# Shaping a nanobody against an archaeal acyltransferase

A phenylalanine on one strand of the target, an archaeal acyltransferase, offers its backbone for hydrogen bonding with the CDR3 loop of a nanobody. Beside it stretches a largely nonpolar surface.

Target sequence: MPGLGALVLRRLGAKMGQGAIASFVADPYMIEMGDGSMAGGGSIISGHIFDRGKLRVGKIKIGKNVVIGGNSVVFPDVEIGDNSVVGALSLVTSGTRIPPNQVWAGIPARPMMTIDGKPLREEKDKNSEAGGLS

Starting nanobody: EVQLVESGGGLVQPGGSLRLSCAASDYTFSIILMGWYRQAPGKGREFVAAIFWNGDTQYADSVKGRFTISRDNSKNTVYLQMNSLRAEDTAVYYCAALVLSSDFGIYWGQGTQVTVSS

Backbone model:
Amino acid sequence: MPGLGALVLRRLGAKMGQGAIASFVADPYMIEMGDGSMAGGGSIISGHIFDRGKLRVGKIKIGKNVVIGGNSVVFPDVEIGDNSVVGALSLVTSGTRIPPNQVWAGIPARPMMTIDGKPLREEKDKNSEAGGLS
Amino acid sequence: EVQLVESGGGLVQPGGSLRLSCAASDYTFSIILMGWYRQAPGKGREFVAAIFWNGDTQYADSVKGRFTISRDNSKNTVYLQMNSLRAEDTAVYYCAALVLSSDFGIYWGQGTQVTVSS
Repeated sequence: MPGLGALVLRRLGAKMGQGAIASFVADPYMIEMGDGSMAGGGSIISGHIFDRGKLRVGKIKIGKNVVIGGNSVVFPDVEIGDNSVVGALSLVTSGTRIPPNQVWAGIPARPMMTIDGKPLREEKDKNSEAGGLS
Repeated sequence: EVQLVESGGGLVQPGGSLRLSCAASDYTFSIILMGWYRQAPGKGREFVAAIFWNGDTQYADSVKGRFTISRDNSKNTVYLQMNSLRAEDTAVYYCAALVLSSDFGIYWGQGTQVTVSS
């Protein structure tokens, strides 16, 4: 029952836009999802994560018309710009800022292309971010 | 407490193979994915491979075609088959699990050393 979750999430403090659909959301009061955005089945959006003895907390702001693919995870302290797509089976790690109109995917999620198909592949994959999960 | 136990590391020649195992000894958690990260001296931990609760897999580009992640049918043990090993694969390999329980968190094993050297 995807649509029923938005009403409950709003009562728990989430800012859910018109037609927004989420799957699992932890810490709804830290979450904003703009109009028409959807998170696929099995996805997790969480305002906190415990890692190596530390609790990291942060707001998550998802713009309008964003698609978060199934079984993907969004960590605390993330912003996703309007019209962007997170591919399935992807981890959007803390501190990530996804510009509007881009497709990101992977572990950790990285830019793949613009929404209209222009490649965004970068040379940074050989020295990847420290930790990958934080 | 740490509930992930790795095994299978060691010294191997370039072009050789190793098989890593990771057993989750506490079965009360909802495991979203299990996988492997590695850390070479002076570097941060980097993603290697993961298997999700539904059986789907993801690999780092640097290991695609050489490494295979798999899961025991019991779903509490994952394996990393590492073939065509190279010097740059030398690292401590950590098993990791992303778990949804009473809290949302990442659990790490203690790590197992893989050394690829002639």

All structures and outcomes here are computed predictions about the interface, not measurements. Each trial is compared with the incumbent, the best design so far, and residues are numbered sequentially rather than by an antibody scheme.

## Trial 1

In the binder's CDR3, F104 lies against target I44, S46, H48, I49 and V73, and I106 against target I49, D51 and L133. Both form backbone hydrogen bonds with target F50. True or false: would F104N/I106Y boost affinity?

Prediction: False; affinity drops sharply. No reliable binding pose emerges. Lost nonpolar contact is a plausible cause, but neither swap can be singled out.

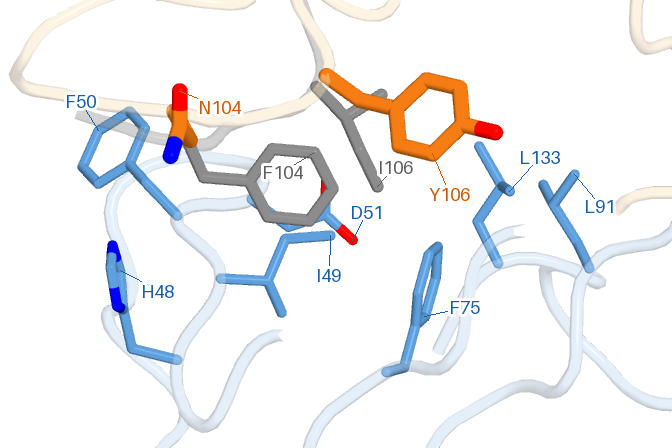
F104N/I106Y laid onto the incumbent's pose, with old side chains gray, new ones orange, and target residues including I49, F50 and D51 blue. Here and below, any dashes link polar atoms that lie close in one sampled model; the text goes by what most predictions agree on, which may be fewer bonds.

## Trial 2

Binder I106 touches target I49, D51 and L133. Can I106V be regarded as beneficial for binding?

Prediction: No, it is detrimental. Valine keeps the backbone bond but no longer reaches D51. Binder F104 gains target F75, while binder L33 loses target L91. The shorter side chain probably fills this space less well.

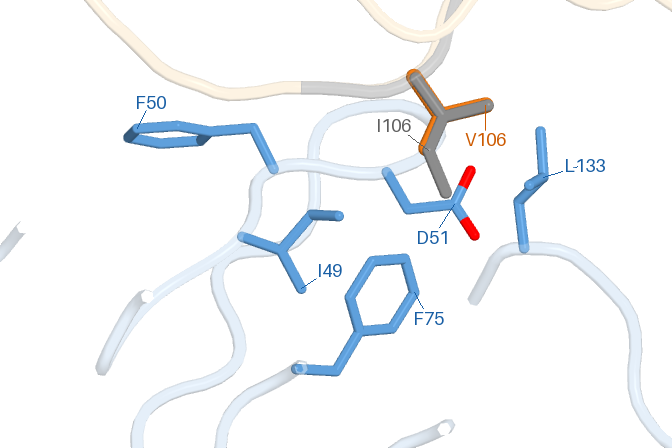
I106V beside target I49, D51 and L133.

## Trial 3

The ring of binder F104 sits among target I44, S46, H48, I49 and V73. What does F104G do to affinity?

Prediction: It lowers it greatly, leaving no dependable pose. Glycine removes the ring and loosens the backbone, which likely costs CDR3 its anchor.

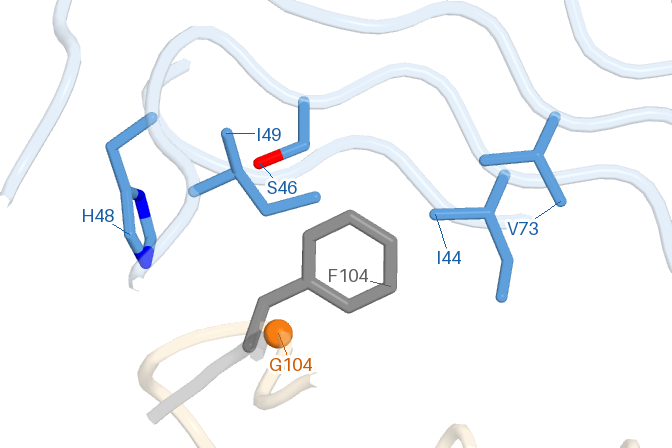
F104G laid onto the incumbent's pose near target I44, H48 and V73.

## Trial 4

Binder D56 in CDR2 meets target L89, and binder L98 in CDR3 meets target V73. Is it true that D56M/L98R would strengthen binding?

Prediction: False; binding is far weaker, and the nanobody cannot be placed with confidence. Arginine's charge may be unwelcome beside nonpolar V73, though the methionine could also contribute.

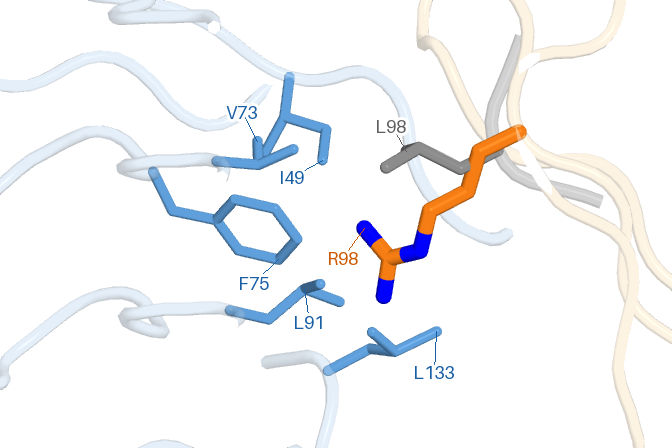
L98R laid onto the incumbent's pose near target V73, F75 and L91.

## Trial 5

Binder I32 in CDR1 rests on target I44, as binder L98 does on target V73. Is I32M/L98V beneficial for engaging the target?

Prediction: No, it is highly detrimental, with no convincing bound arrangement. Both swaps stay nonpolar, suggesting that shape matters at one or both positions.

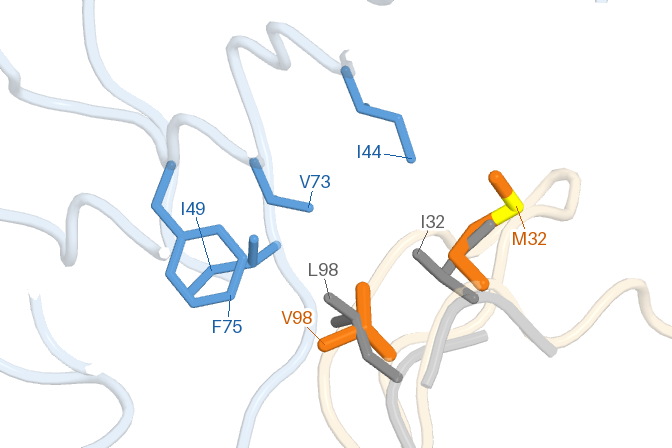
I32M/L98V with target I44, V73 and F75.

## Trial 6

Binder Q58 in CDR2 hydrogen-bonds to the backbone of target L89 and touches L89 and I107. Binder D103 in CDR3 hydrogen-bonds to target H48. How does Q58Y/D103P affect affinity?

Prediction: It lowers it steeply, and the pose becomes uncertain. Both hydrogen bonds are probably at risk, and proline also restricts the loop, but these effects cannot be separated here.

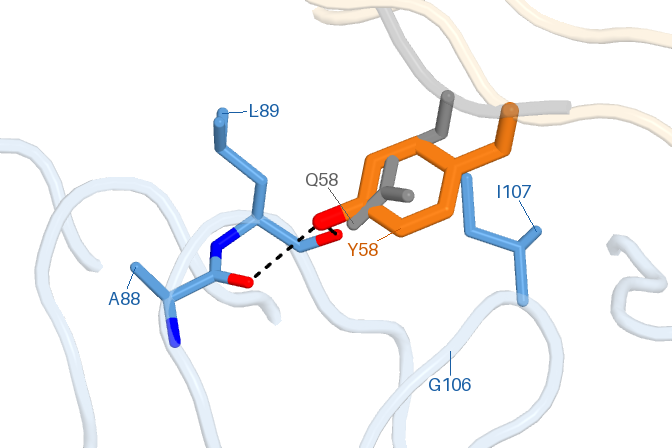
Q58Y near target A88, L89 and I107.

## Trial 7

Binder D56 contacts target L89, while binder I106 contacts target I49, D51 and L133. True or false: would D56S/I106F boost affinity?

Prediction: True, affinity goes up, and this variant replaces the starting design as the incumbent. Serine still touches L89. Phenylalanine keeps I49 and the F50 backbone bond, trading D51 and L133 for target F75. The gain could come from aromatic contact, from removing a charge beside leucine, or from both.

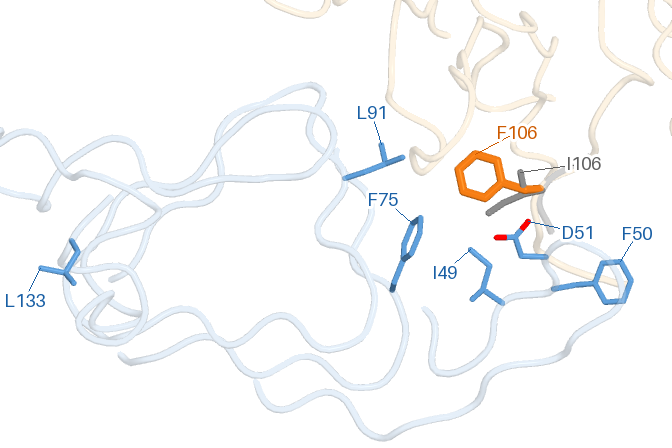
I106F among target I49, F50 and F75.

## Trial 8

Binder Q58 lies against target L89 and I107 and bonds to the L89 backbone. Can Q58Y alone be regarded as beneficial?

Prediction: No, it is strongly detrimental, yielding no trustworthy pose. A bulky, rigid tyrosine probably cannot reproduce glutamine's hydrogen bond. This could suffice to explain trial 6, leaving the effect of D103P unknown.

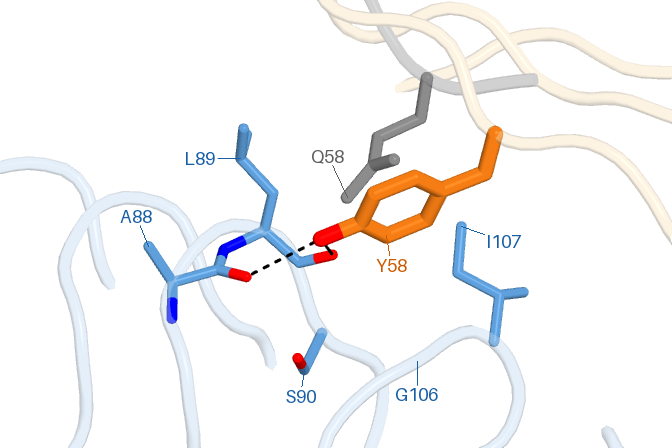
Q58Y beside target L89, S90 and I107.

## Trial 9

The side chain of binder F106 meets target I49 and F75. What does F106K do to affinity?

Prediction: It lowers it greatly. The pose shifts, with lysine touching target I49 and D51 and retaining the backbone bond. Binder F104 picks up F75, and binder L33 loses target L91. An opposite charge nearby apparently cannot repay the loss of nonpolar bulk.

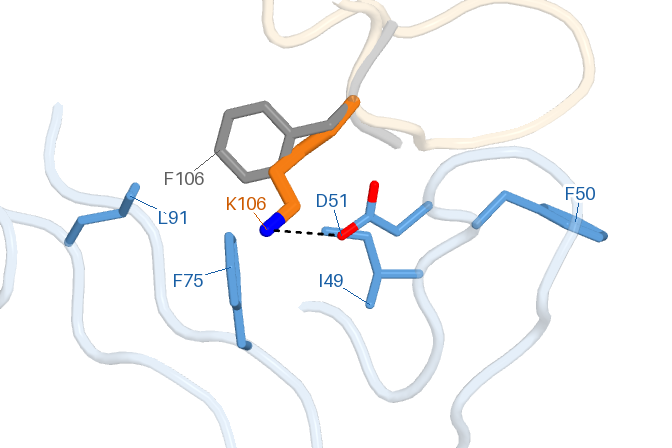
F106K with target I49, D51 and F75.

## Trial 10

Binder G105 in CDR3 only grazes target I49 and F50. Is it true that G105L would tighten binding?

Prediction: False; affinity falls a long way, and no clear pose is found. Leucine may be too large to sit between the two binder residues that bond to the F50 backbone.

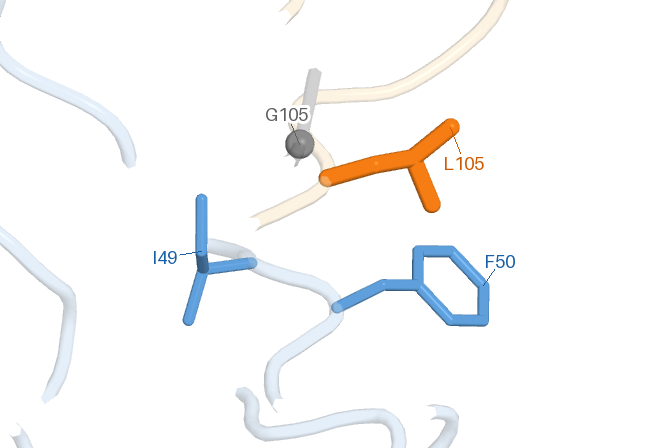
G105L next to target I49 and F50.

## Trial 11

Binder F52 in CDR2 leans on target L89 and I107. Does F52W benefit engagement of the target?

Prediction: No, it is very detrimental. Tryptophan keeps both partners and adds target L91, while binder F106 exchanges target I49 for L91. These contacts do not readily explain so large a loss.

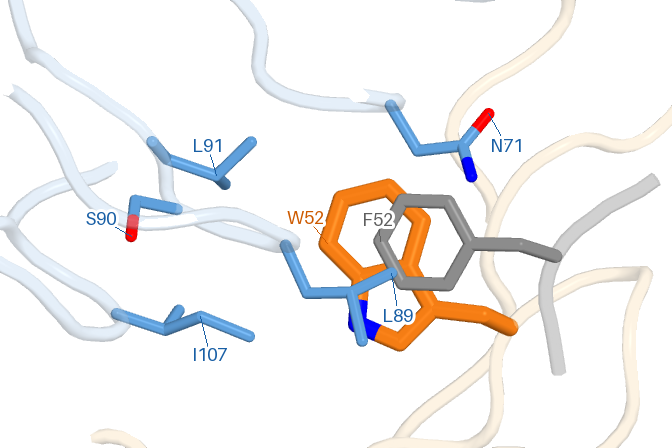
F52W against target L89, L91 and I107.

## Trial 12

Binder W53 in CDR2 rests against target N71 and hydrogen-bonds to it. How does W53Q change affinity?

Prediction: It raises it, and the swap joins the incumbent. Glutamine makes no lasting contact with the target, so contacts do not account for the gain. Perhaps a smaller polar residue suits this spot better than a bulky ring.

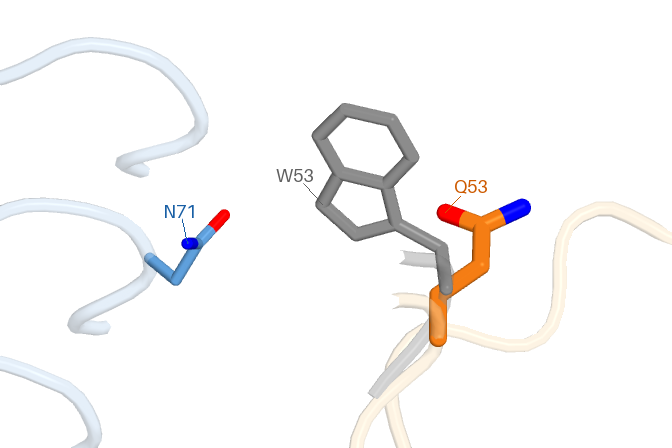
W53Q near target N71.

## Trial 13

With no side chain, binder G105 just brushes target I49 and F50. True or false: would G105A boost affinity?

Prediction: True, affinity rises, and the swap is carried forward. Alanine settles against F50, binder L98 gains target F75, and binder F106 loses I49. A methyl group seems to fit where leucine does not, and may also steady the loop.

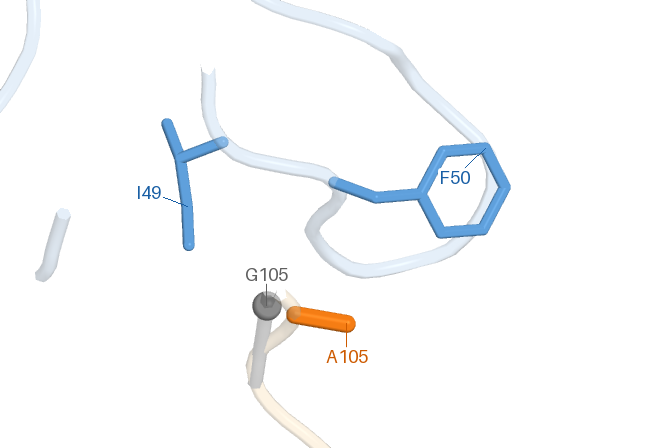
G105A next to target I49 and F50.

## Trial 14

Binder F52 now touches target N71, L89 and I107, and binder F104 still meets target I44, S46, H48, I49 and V73. Can F52L/F104Y be regarded as beneficial?

Prediction: No, it is severely detrimental, with no reliable pose. Leucine may cover too little surface, or tyrosine's hydroxyl may lack room; neither swap is tested alone.

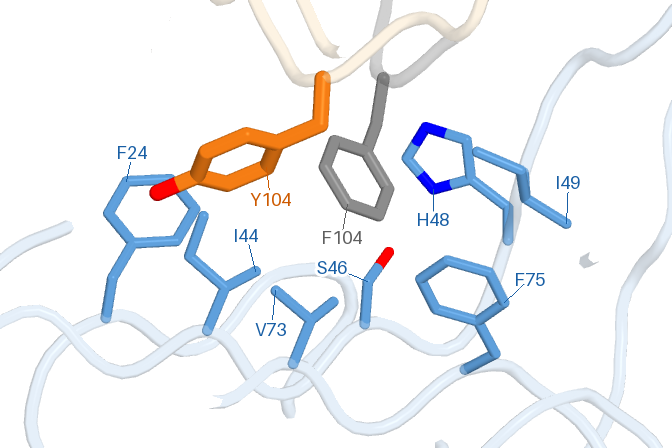
F104Y laid onto the incumbent's pose near target I44, S46 and V73.

## Trial 15

Binder F104 has both polar target neighbors, S46 and H48, and nonpolar ones, I44, I49 and V73. What does F104H do to affinity?

Prediction: It lowers it sharply, and the complex cannot be modelled with confidence. A smaller, more polar ring appears to serve the nonpolar neighbors poorly.

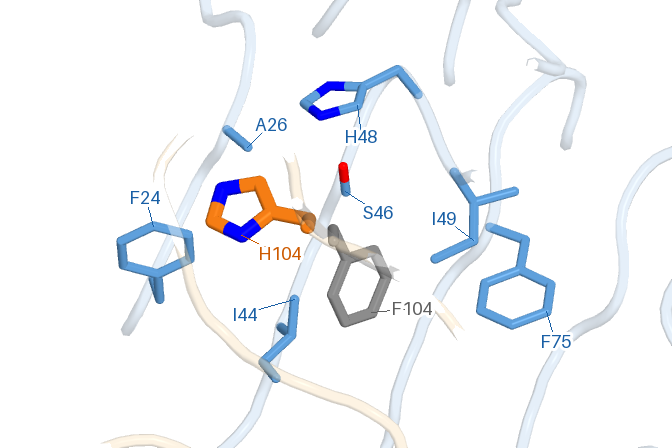
F104H among target I44, S46 and H48.

## Trial 16

Binder F104 covers the patch formed by target I44, S46, H48, I49 and V73. Is it true that F104W would strengthen binding?

Prediction: False; affinity goes down, though less than with histidine or glycine. Tryptophan keeps these contacts and adds hydrogen bonds to S46 and the H48 backbone. The contacts do not explain the decline, although accommodating the larger ring may carry a cost.

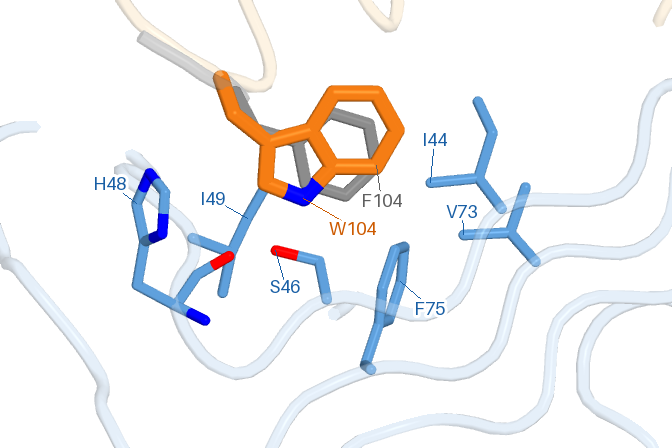
F104W among target S46, H48 and V73.

## Trial 17

Binder I32 touches target I44, and binder L100 in CDR3 touches target F24. Is I32P/L100V beneficial for binding?

Prediction: No, it is highly detrimental. Proline still meets I44, but valine only skims F24 and I44, and binder L98 loses target F75. Valine's shorter reach, proline's constraint on CDR1, or both may be responsible.

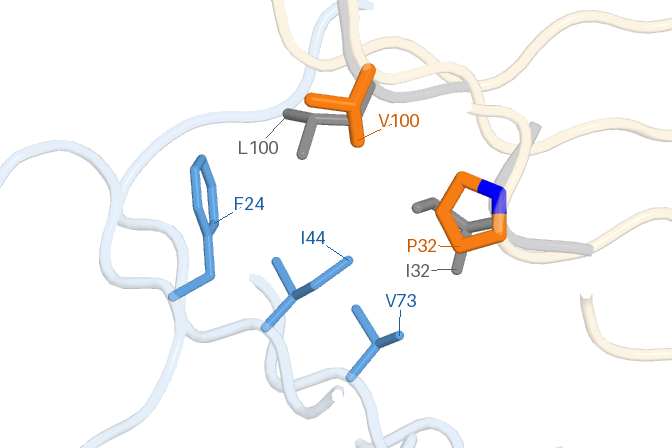
I32P/L100V with target F24, I44 and V73.

## Trial 18

Binder F52 contacts target N71, L89 and I107, while binder L100 rests on target F24. How does F52W/L100Y affect affinity?

Prediction: It lowers it greatly. Tyrosine keeps F24, and tryptophan trades N71 for target V73 and S90. Binder L33 moves from target L91 to I107, and binder F104 gains F24 but loses target H48 and I49. Added bulk may unseat F104. Since F52W is harmful alone in trial 11, the role of L100Y remains unclear.

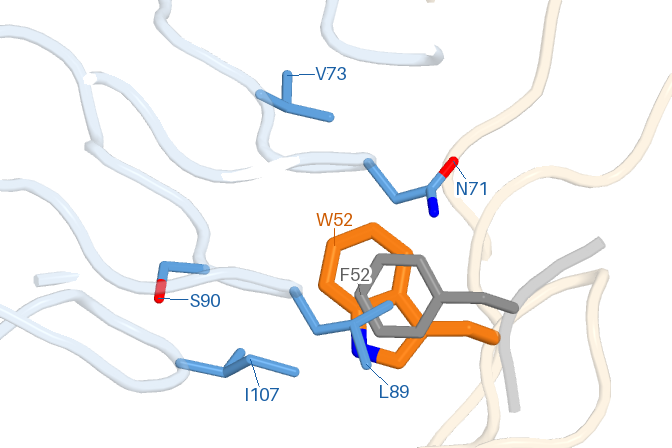
F52W beside target V73, L89 and S90.

## The resulting design

The best design overall carries W53Q/D56S/G105A/I106F and is predicted to bind far better than the starting nanobody, with a confidently modelled interface.

Final sequence: EVQLVESGGGLVQPGGSLRLSCAASDYTFSIILMGWYRQAPGKGREFVAAIFQNGSTQYADSVKGRFTISRDNSKNTVYLQMNSLRAEDTAVYYCAALVLSSDFAFYWGQGTQVTVSS

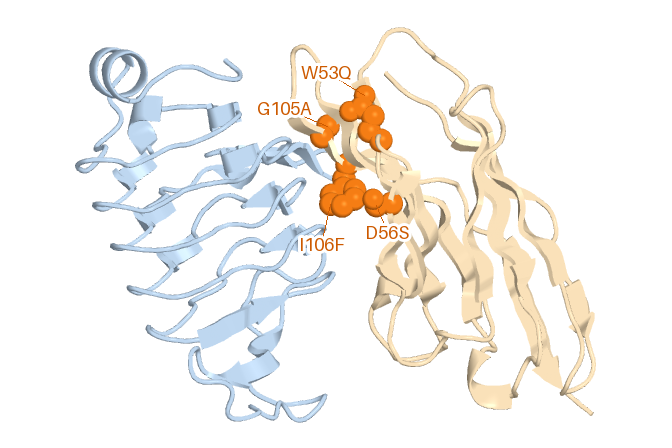
The whole final complex, with the target pale blue, the binder pale orange, and side chains that differ from the start as orange spheres.

## What this target wants

The predictions favor a CDR3 that pairs with the backbone of target F50 through binder positions 104 and 106. Phenylalanine is the best residue tried at 104, ahead of tryptophan and far ahead of histidine or glycine. Position 105 prefers a small alanine. Position 106 appears to suit a phenylalanine reaching target F75, although its benefit is seen only together with serine at 56.

In the binder's CDR2, the predictions favor keeping F52 and Q58 against target L89 and I107, and glutamine over tryptophan at 53. Binder I32, L98 and L100 supply nonpolar contact with target I44, V73 and F24 and seem worth keeping, though that evidence comes only from paired swaps.

Changes expected to weaken binding include lysine or valine at 106, leucine at 105, tryptophan at 52 and tyrosine at 58. On this surface, a well-sized side chain appears to matter more than extra contacts or hydrogen bonds.